The target is Mini-ribonuclease 3 from Bacillota: MSEAGMGLAPVIAPMLPDGVPVSQLSPIVLAYIGDAVFEVYVRQMLIAKVVRKPNDLHRAAVRYVSAAAQAKLLRRWEPLLTEEEADIARRGRNAKSGQPPKNADPGEYRHATGLECLVGYLYYRGERDRLETLIGLAFADQPTNA

The starting antibody Fv, with its heavy chain (HC) and light chain (LC) each numbered sequentially: VH: QVQLQESGPGLVKPSETLSLTCTVSGFSVTDGYLHWVRQAPGKGLEWLGVIWPDGETFYNTPFTSRLTISVDTSKNQFSLKLSSVTAADTAVYYCARVKNAASIHWGQGTLVTVSS VL: EIVLTQSPDFQSVTPKEKVTITCRASQSVGNLLHWYQQKPDQSPKLLIKHVSSLASGIPSRFSGSGSGTDFTLTINSLEAEDAATYYCQQAGPEYWTFGQGTKLEIK

Backbone model:
Amino acid sequence: MSEAGMGLAPVIAPMLPDGVPVSQLSPIVLAYIGDAVFEVYVRQMLIAKVVRKPNDLHRAAVRYVSAAAQAKLLRRWEPLLTEEEADIARRGRNAKSGQPPKNADPGEYRHATGLECLVGYLYYRGERDRLETLIGLAFADQPTNA
Amino acid sequence: QVQLQESGPGLVKPSETLSLTCTVSGFSVTDGYLHWVRQAPGKGLEWLGVIWPDGETFYNTPFTSRLTISVDTSKNQFSLKLSSVTAADTAVYYCARVKNAASIHWGQGTLVTVSS
Amino acid sequence: EIVLTQSPDFQSVTPKEKVTITCRASQSVGNLLHWYQQKPDQSPKLLIKHVSSLASGIPSRFSGSGSGTDFTLTINSLEAEDAATYYCQQAGPEYWTFGQGTKLEIK
């Protein structure tokens, strides 16, 4: 990552058992790690803007990691995705992960899972520049208010 | 066999509304990101705006007060309306569809002349 | 607002030579940068997507490189059919921007 990148520290480098290709990971496993990876990027980007009290940072982060926000972000990604990436996101949207939370919009929940699946996929493939490009769109000039 | 074809009047009078339709085949207008781009004679490409599959629109800043992009799902068409035109709006107008980065298709373009 | 500035505006080149066209963005565009070829009276034709990936059916003499704000389209061993105007494009989901174009003539 050059001077301009938001690169992650080596301590969070992808780790898989020897001989296990990313393509064999289920969409739910990919979404599992993708949830954490997405949150790390969001929190880093919020702190990079301005240091705030922890409660203010928490409230700001929730507006980005909610199912509704993630569904909107996946729609911003869709015209930019390769065929392979679009397929991974679709597999995440269609994955059987159990019941959504009682009050959640089922479509938003599935789209959020699709986004997290793609994030996990890109993370395990080491696609750092791609992740920064896509997640950075959440902070582009068409932002939701804090 | 995705196809897009622009249609509409080739001549529009100043101060009136320029209205174009893009008729599409091989996909639904609700399946993709639908753009309008224009090119004045001898000039470069100028992006006008986009309509997303959910109906949300985004317009280039100079056109926000004059431009409307909409879809007609029953006819599988999307359209452009540009109000209060002047000679500066004379251009070839293109419609384009993006499904994802690997799938970008352009119409043939249609010349619209704004003249008295 | 992102501005894309191409260089040169115009270039006359002998067949079989190598041509380099540059595109500079006013702020980082990541890898959301594409290149188009447009011949007179034709629609733009996608050449290169995401900085360096050839579009379907594009000859391998075309290549792209760059990152962040500085991007290059290279044409190796120019052919007569490559006479055209070339545009770089930043392709965001909510906004597109095109460079002003580079007209390439073959002599």

Every structure and effect here is a computer prediction, with nothing measured at the bench.

Candidate 1 swaps HC Lys99 to His and LC Asn31 to Glu. Predicted binding is weaker than for the starting design, which remains the running best. LC Asn31 hydrogen bonds to target Arg130, while HC Lys99 only grazes target Glu78 and Pro79. The candidate cannot be placed reliably on the target, so it is unclear which swap costs more.

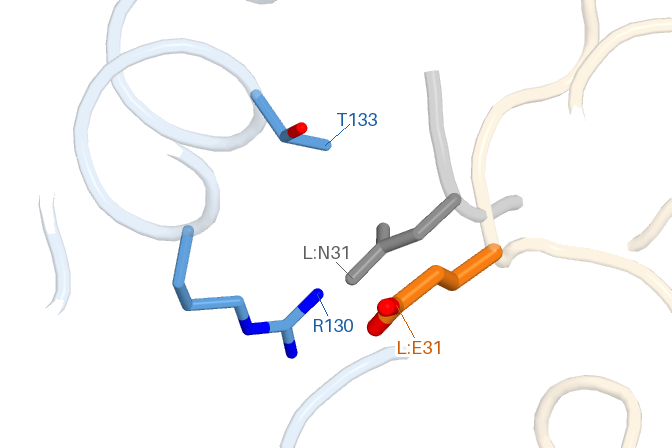
LC Asn31 to Glu near target Arg130 and Thr133, with the old side chain gray, the new one orange and target residues blue. The close-ups each come from a single predicted structure, whose polar contacts are dashed; only those that persist from model to model count as bonds in the text.

Candidate 2 changes HC Phe58 to Asn, HC Ala102 to Ser and LC Glu94 to Arg. The set is expected to hurt badly. The two HC positions have little contact to lose, but LC Glu94 forms a salt bridge with target Arg76. Setting one arginine against another is a plausible cause, though there is no dependable model of the new complex to confirm it.

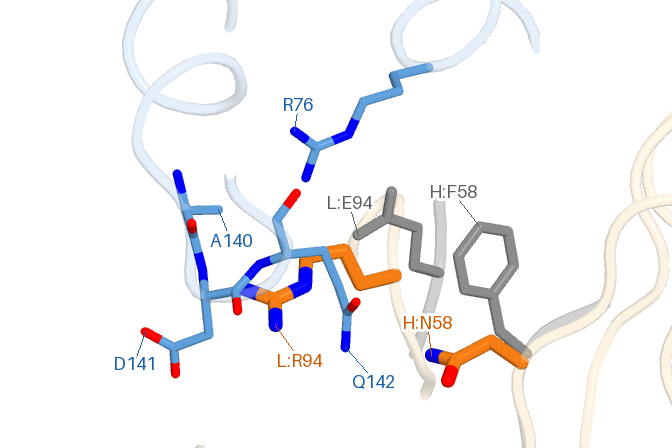
LC Glu94 to Arg and HC Phe58 to Asn, overlaid on the earlier pose, with target Arg76, Asp141 and Gln142.

Candidate 3, with HC Ala101 to Met and LC Pro93 to Glu, is expected to be a much weaker binder. HC Ala101 lies close enough to target Pro79 and Leu81 for their backbones to hydrogen bond, and LC Pro93 rests against target Arg76 and Leu137. The new arrangement is uncertain. Methionine may crowd the backbone pairing, or losing proline may loosen the third LC binding loop.

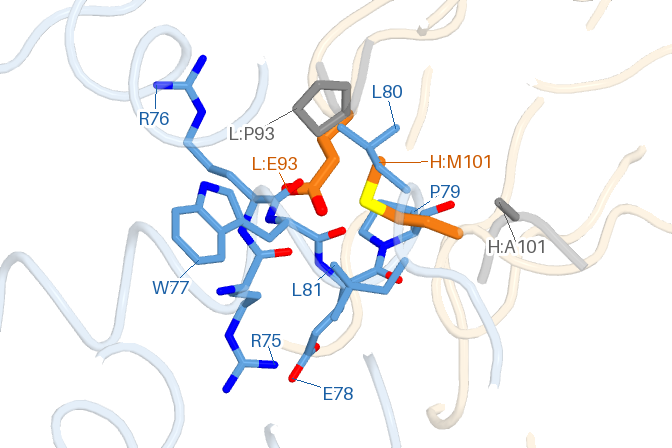
LC Pro93 to Glu and HC Ala101 to Met, overlaid on the earlier pose, with target Arg75 through Leu81.

Candidate 4 takes HC Glu56 to Asn and HC Asn100 to Trp. Predicted binding is about the same, and neither swap is kept. HC position 56 gives up its salt bridge to target Lys72, while the tryptophan lies against target Glu83 and Ala86, where asparagine made only glancing contact with the surface. The gain and loss may cancel, or both may matter little.

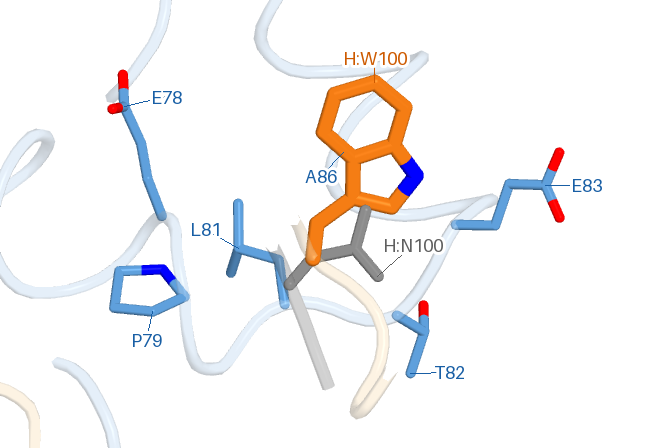
HC Asn100 to Trp among target Glu78, Pro79, Glu83 and Ala86.

Candidate 5 combines HC Tyr33 to Trp, HC Asp54 to Tyr and HC Phe58 to Thr. The predicted effect is negative. In the running best, HC Tyr33 sits against target Glu78 and Pro79 and hydrogen bonds to Glu78 and the Arg75 backbone, while HC Asp54 pairs with the charge of target Arg75. A bulkier ring or the missing charge could explain the drop, but the candidate has no trustworthy pose.

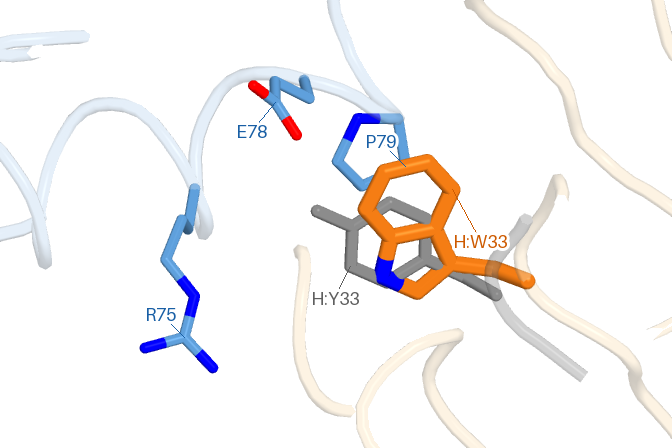
HC Tyr33 to Trp beside target Arg75, Glu78 and Pro79.

Candidate 6 swaps HC Tyr33 to Leu, LC Asn31 to Ser and LC Ala91 to Ser, and predicted binding is far weaker. Leucine lacks the flat ring that HC Tyr33 lays against target Glu78 and Pro79, and serine at LC position 31 may fall short of target Arg130. LC Ala91 only brushes target Leu80. These readings rest on the old contacts, as the new ones are unresolved.

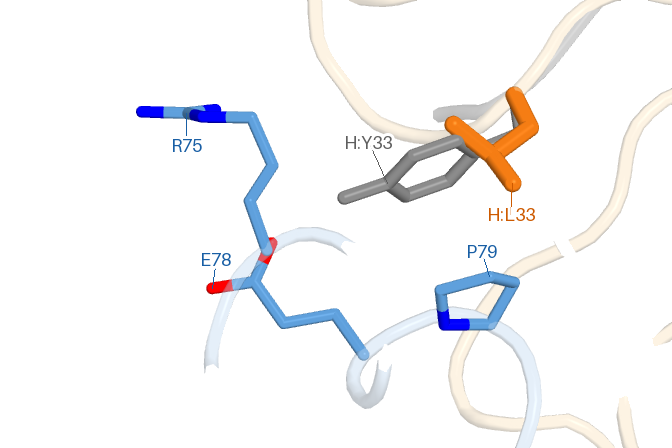
HC Tyr33 to Leu, overlaid on the earlier pose, with target Arg75, Glu78 and Pro79.

Candidate 7 pairs HC Glu56 to Gln with LC Pro93 to Trp. This is expected to hurt a great deal, and no reliable complex emerges. Candidate 4 loses the salt bridge from HC Glu56 to target Lys72 without net harm, so suspicion falls on the tryptophan, which may not fit where the compact proline meets target Arg76 and Leu137.

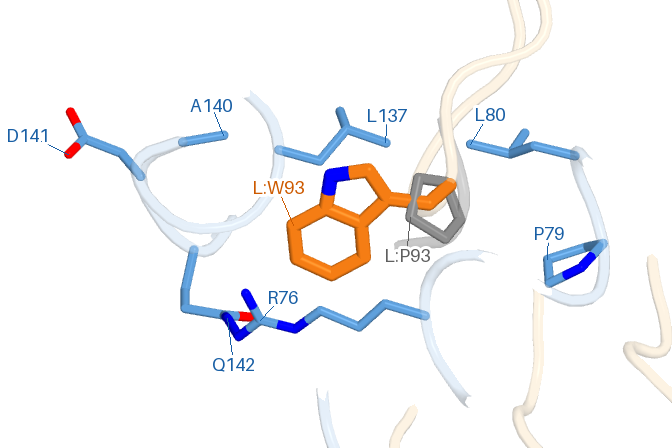
LC Pro93 to Trp with target Arg76, Leu80, Leu137 and Gln142.

Candidate 8 changes LC Asn31 to Asp and LC Leu32 to Ile, neighbors in the first LC binding loop. Predicted binding is stronger, and this becomes the running best. The binder shifts on the target. LC Asp31 has no stable partner in place of the old hydrogen bond to target Arg130, and LC Ile32 keeps target Leu80 but lets go of Thr133. These contacts do not explain the gain.

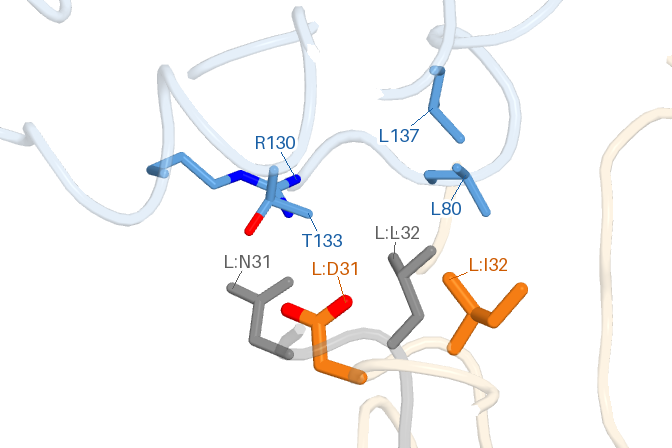
LC Leu32 to Ile and LC Asn31 to Asp with target Leu80, Arg130, Thr133 and Leu137.

Candidate 9 adds HC Tyr33 to Phe, HC Glu56 to Arg and LC Ala55 to Glu. Together they are expected to help, and all three enter the running best. HC Phe33 loses the tyrosine's hydrogen bonds yet still covers target Glu78 and Pro79, suggesting that the ring matters more than the hydroxyl. HC Arg56 loses the bridge to target Lys72 and only skims Arg75, and LC Glu55 makes no lasting contact.

The pose moves again: HC Trp52 comes away from target Lys72 and Arg75, while LC Asp31 and LC Ile32 settle against target Thr133. The benefit may come from this repositioning, but it cannot be assigned to one swap.

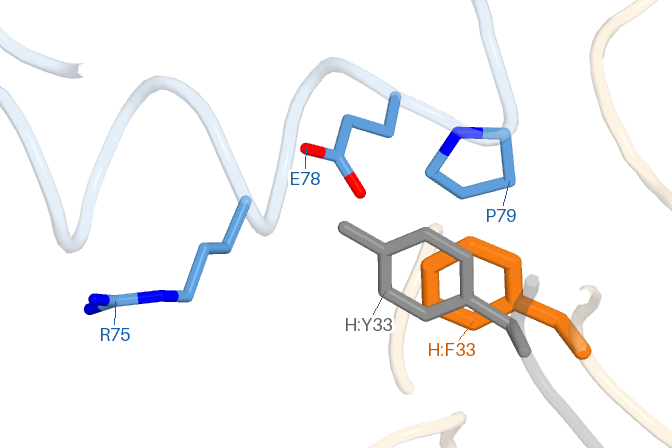
HC Tyr33 to Phe beside target Arg75, Glu78 and Pro79.

Candidate 10 takes HC Phe33 to Ile and HC Phe58 to Leu. It is expected to be a far weaker binder than the running best. There, HC Phe33 covers target Glu78 and Pro79, and HC Phe58 now meets target Pro143. Aromatic faces stack well on prolines, and branched side chains may be poor substitutes, although their placement here cannot be predicted with confidence.

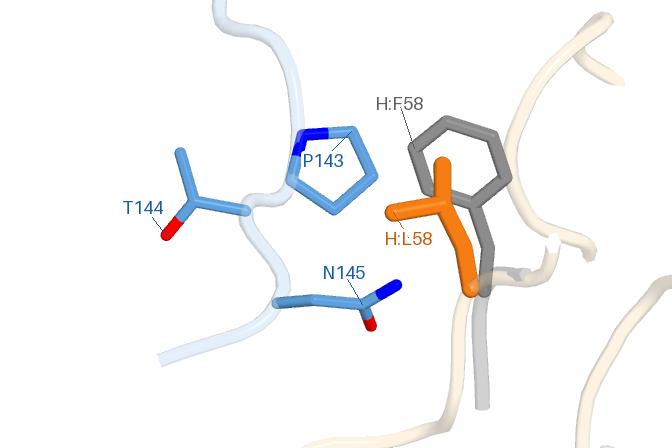
HC Phe58 to Leu near target Pro143, Thr144 and Asn145.

Candidate 11 swaps HC Ala102 to Asp and LC Tyr95 to Ile. The predicted effect is positive, and both are carried into the running best. Where alanine only touched target Glu83, HC Asp102 also reaches Thr82 and hydrogen bonds to the Glu83 backbone. LC Ile95 keeps the tyrosine's contact with target Pro143. A carboxylate accepting a bond from a backbone amide is a likely source of the gain, though neither swap is tested alone.

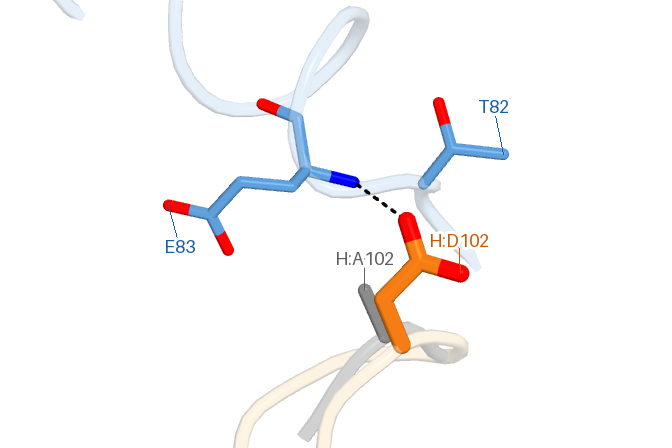
HC Ala102 to Asp with target Thr82 and Glu83.

Candidate 12 combines HC Trp52 to Glu, LC His50 to Ala and LC Glu94 to Ala. Predicted binding is much weaker. Target Arg76 loses both the tryptophan lying against it and its salt bridge to LC Glu94, and the new HC Glu52 does not take over. The hydrogen bond from LC His50 to the backbone of target Leu80 also goes. Any of these losses could contribute.

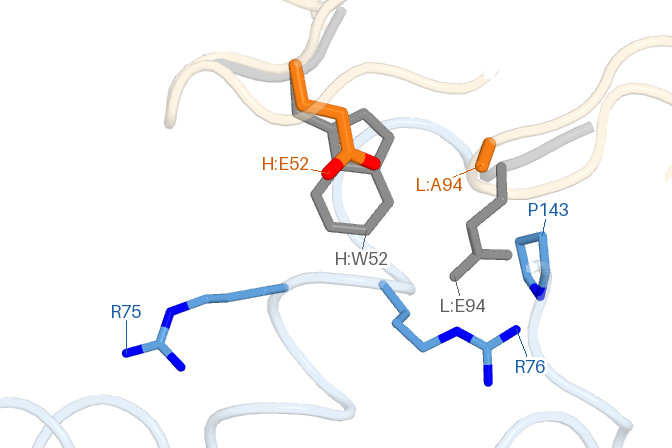
LC Glu94 to Ala and HC Trp52 to Glu with target Arg75, Arg76 and Pro143.

Candidate 13 changes HC Trp52 to Asp, HC Asn100 to Ala and LC Asp31 to Asn, with a strongly negative predicted effect. HC Asp52 does not hold target Arg76, and HC Ala100 cannot make the asparagine's hydrogen bond to target Glu83. LC Asp31, which in the running best forms a salt bridge with target Arg130 and a backbone hydrogen bond with Thr133, gives way to a residue that hardly reaches Thr133. New contacts elsewhere, including a bridge from HC Asp54 to target Arg75, apparently do not compensate.

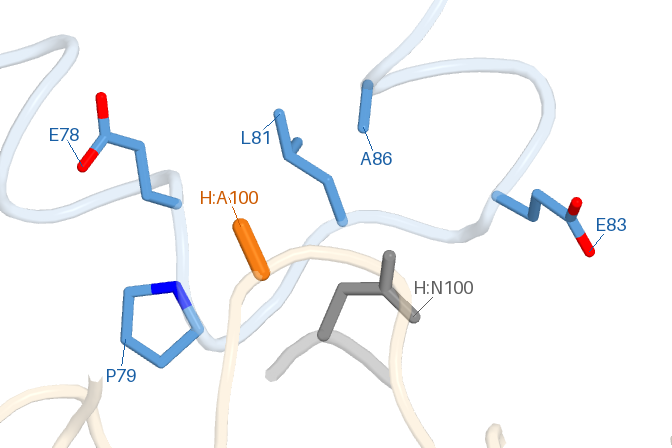
HC Asn100 to Ala among target Glu78, Pro79, Leu81 and Glu83.

Candidate 14 takes HC Trp52 to Tyr and HC Val98 to Tyr. The pair is expected to hurt severely. HC Val98 fits against target Pro79, where a tyrosine may be too large, and a smaller ring at HC position 52 may cover target Arg76 less well. With no credible pose for the candidate, both remain guesses.

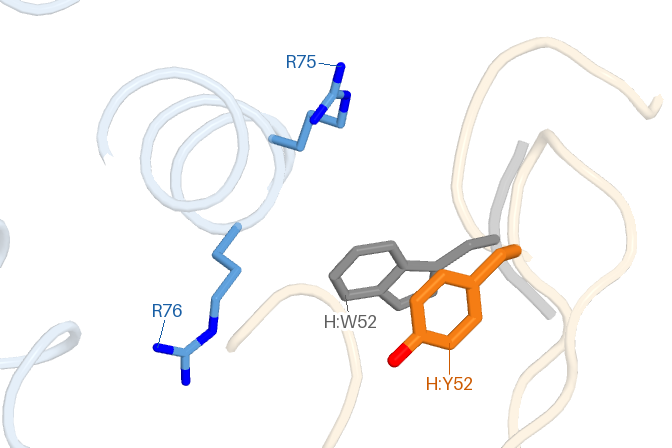
HC Trp52 to Tyr, overlaid on the earlier pose, with target Arg75 and Arg76.

Candidate 15, with HC Asn100 to Arg and LC Pro93 to Asp, is expected to be a much weaker binder. HC Asn100 hydrogen bonds to target Glu83, and LC Pro93 nestles against target Arg76 and Leu80; where their replacements sit is uncertain. Every candidate that removes this proline falls sharply, which suggests that its shape matters, although it is never swapped alone.

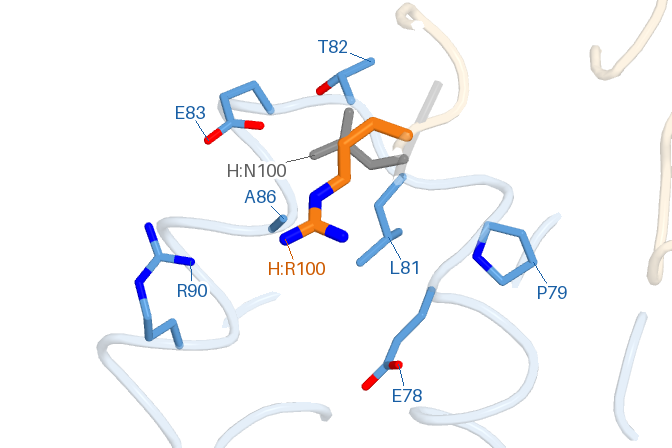
HC Asn100 to Arg with target Glu78, Glu83, Ala86 and Arg90.

The overall best is candidate 11, predicted to bind far more strongly than the start. It carries HC Phe33, Arg56 and Asp102, and LC Asp31, Ile32, Glu55 and Ile95.

Its sequence is: VH: QVQLQESGPGLVKPSETLSLTCTVSGFSVTDGFLHWVRQAPGKGLEWLGVIWPDGRTFYNTPFTSRLTISVDTSKNQFSLKLSSVTAADTAVYYCARVKNADSIHWGQGTLVTVSS VL: EIVLTQSPDFQSVTPKEKVTITCRASQSVGDILHWYQQKPDQSPKLLIKHVSSLESGIPSRFSGSGSGTDFTLTINSLEAEDAATYYCQQAGPEIWTFGQGTKLEIK

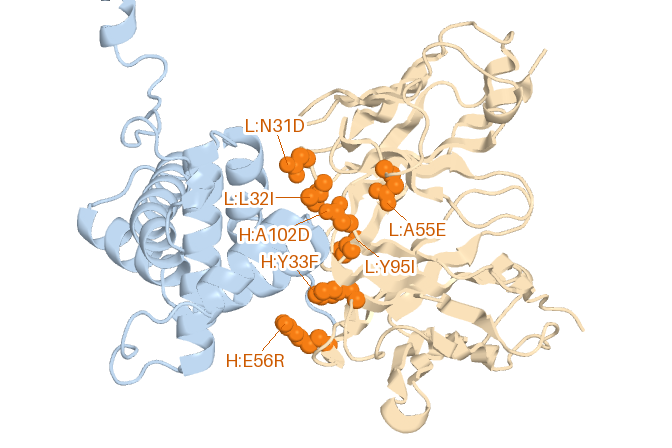
The whole final complex, with the target pale blue, the binder pale orange and side chains that differ from the start as orange spheres.

The predictions favor a binder that grips the target from Arg76 to Glu83, with support at Arg130, Thr133 and Pro143. At the center they favor a small HC Ala101 pairing backbones with target Pro79 and Leu81, flanked by short polar side chains, HC Asn100 and Asp102, that hydrogen bond to target Glu83. Target Pro79 is best met by a six-membered aromatic ring at HC position 33 and a compact HC Val98, and target Arg76 by HC Trp52, LC Pro93 and the negative charge of LC Glu94. Around these, the favored design sets LC Ile32 and His50 at target Leu80, a short acidic LC Asp31 at target Arg130, and the hydrophobic HC Phe58 and LC Ile95 at target Pro143.

The hydroxyl at HC position 33 and the salt bridge to target Lys72 appear dispensable. Since the swaps come in groups, each preference is an inference, but the predictions argue against positive charge facing target Arg76, acids in place of HC Trp52, aliphatic side chains at HC position 33, bulk at HC positions 98 and 101, and replacing LC Pro93.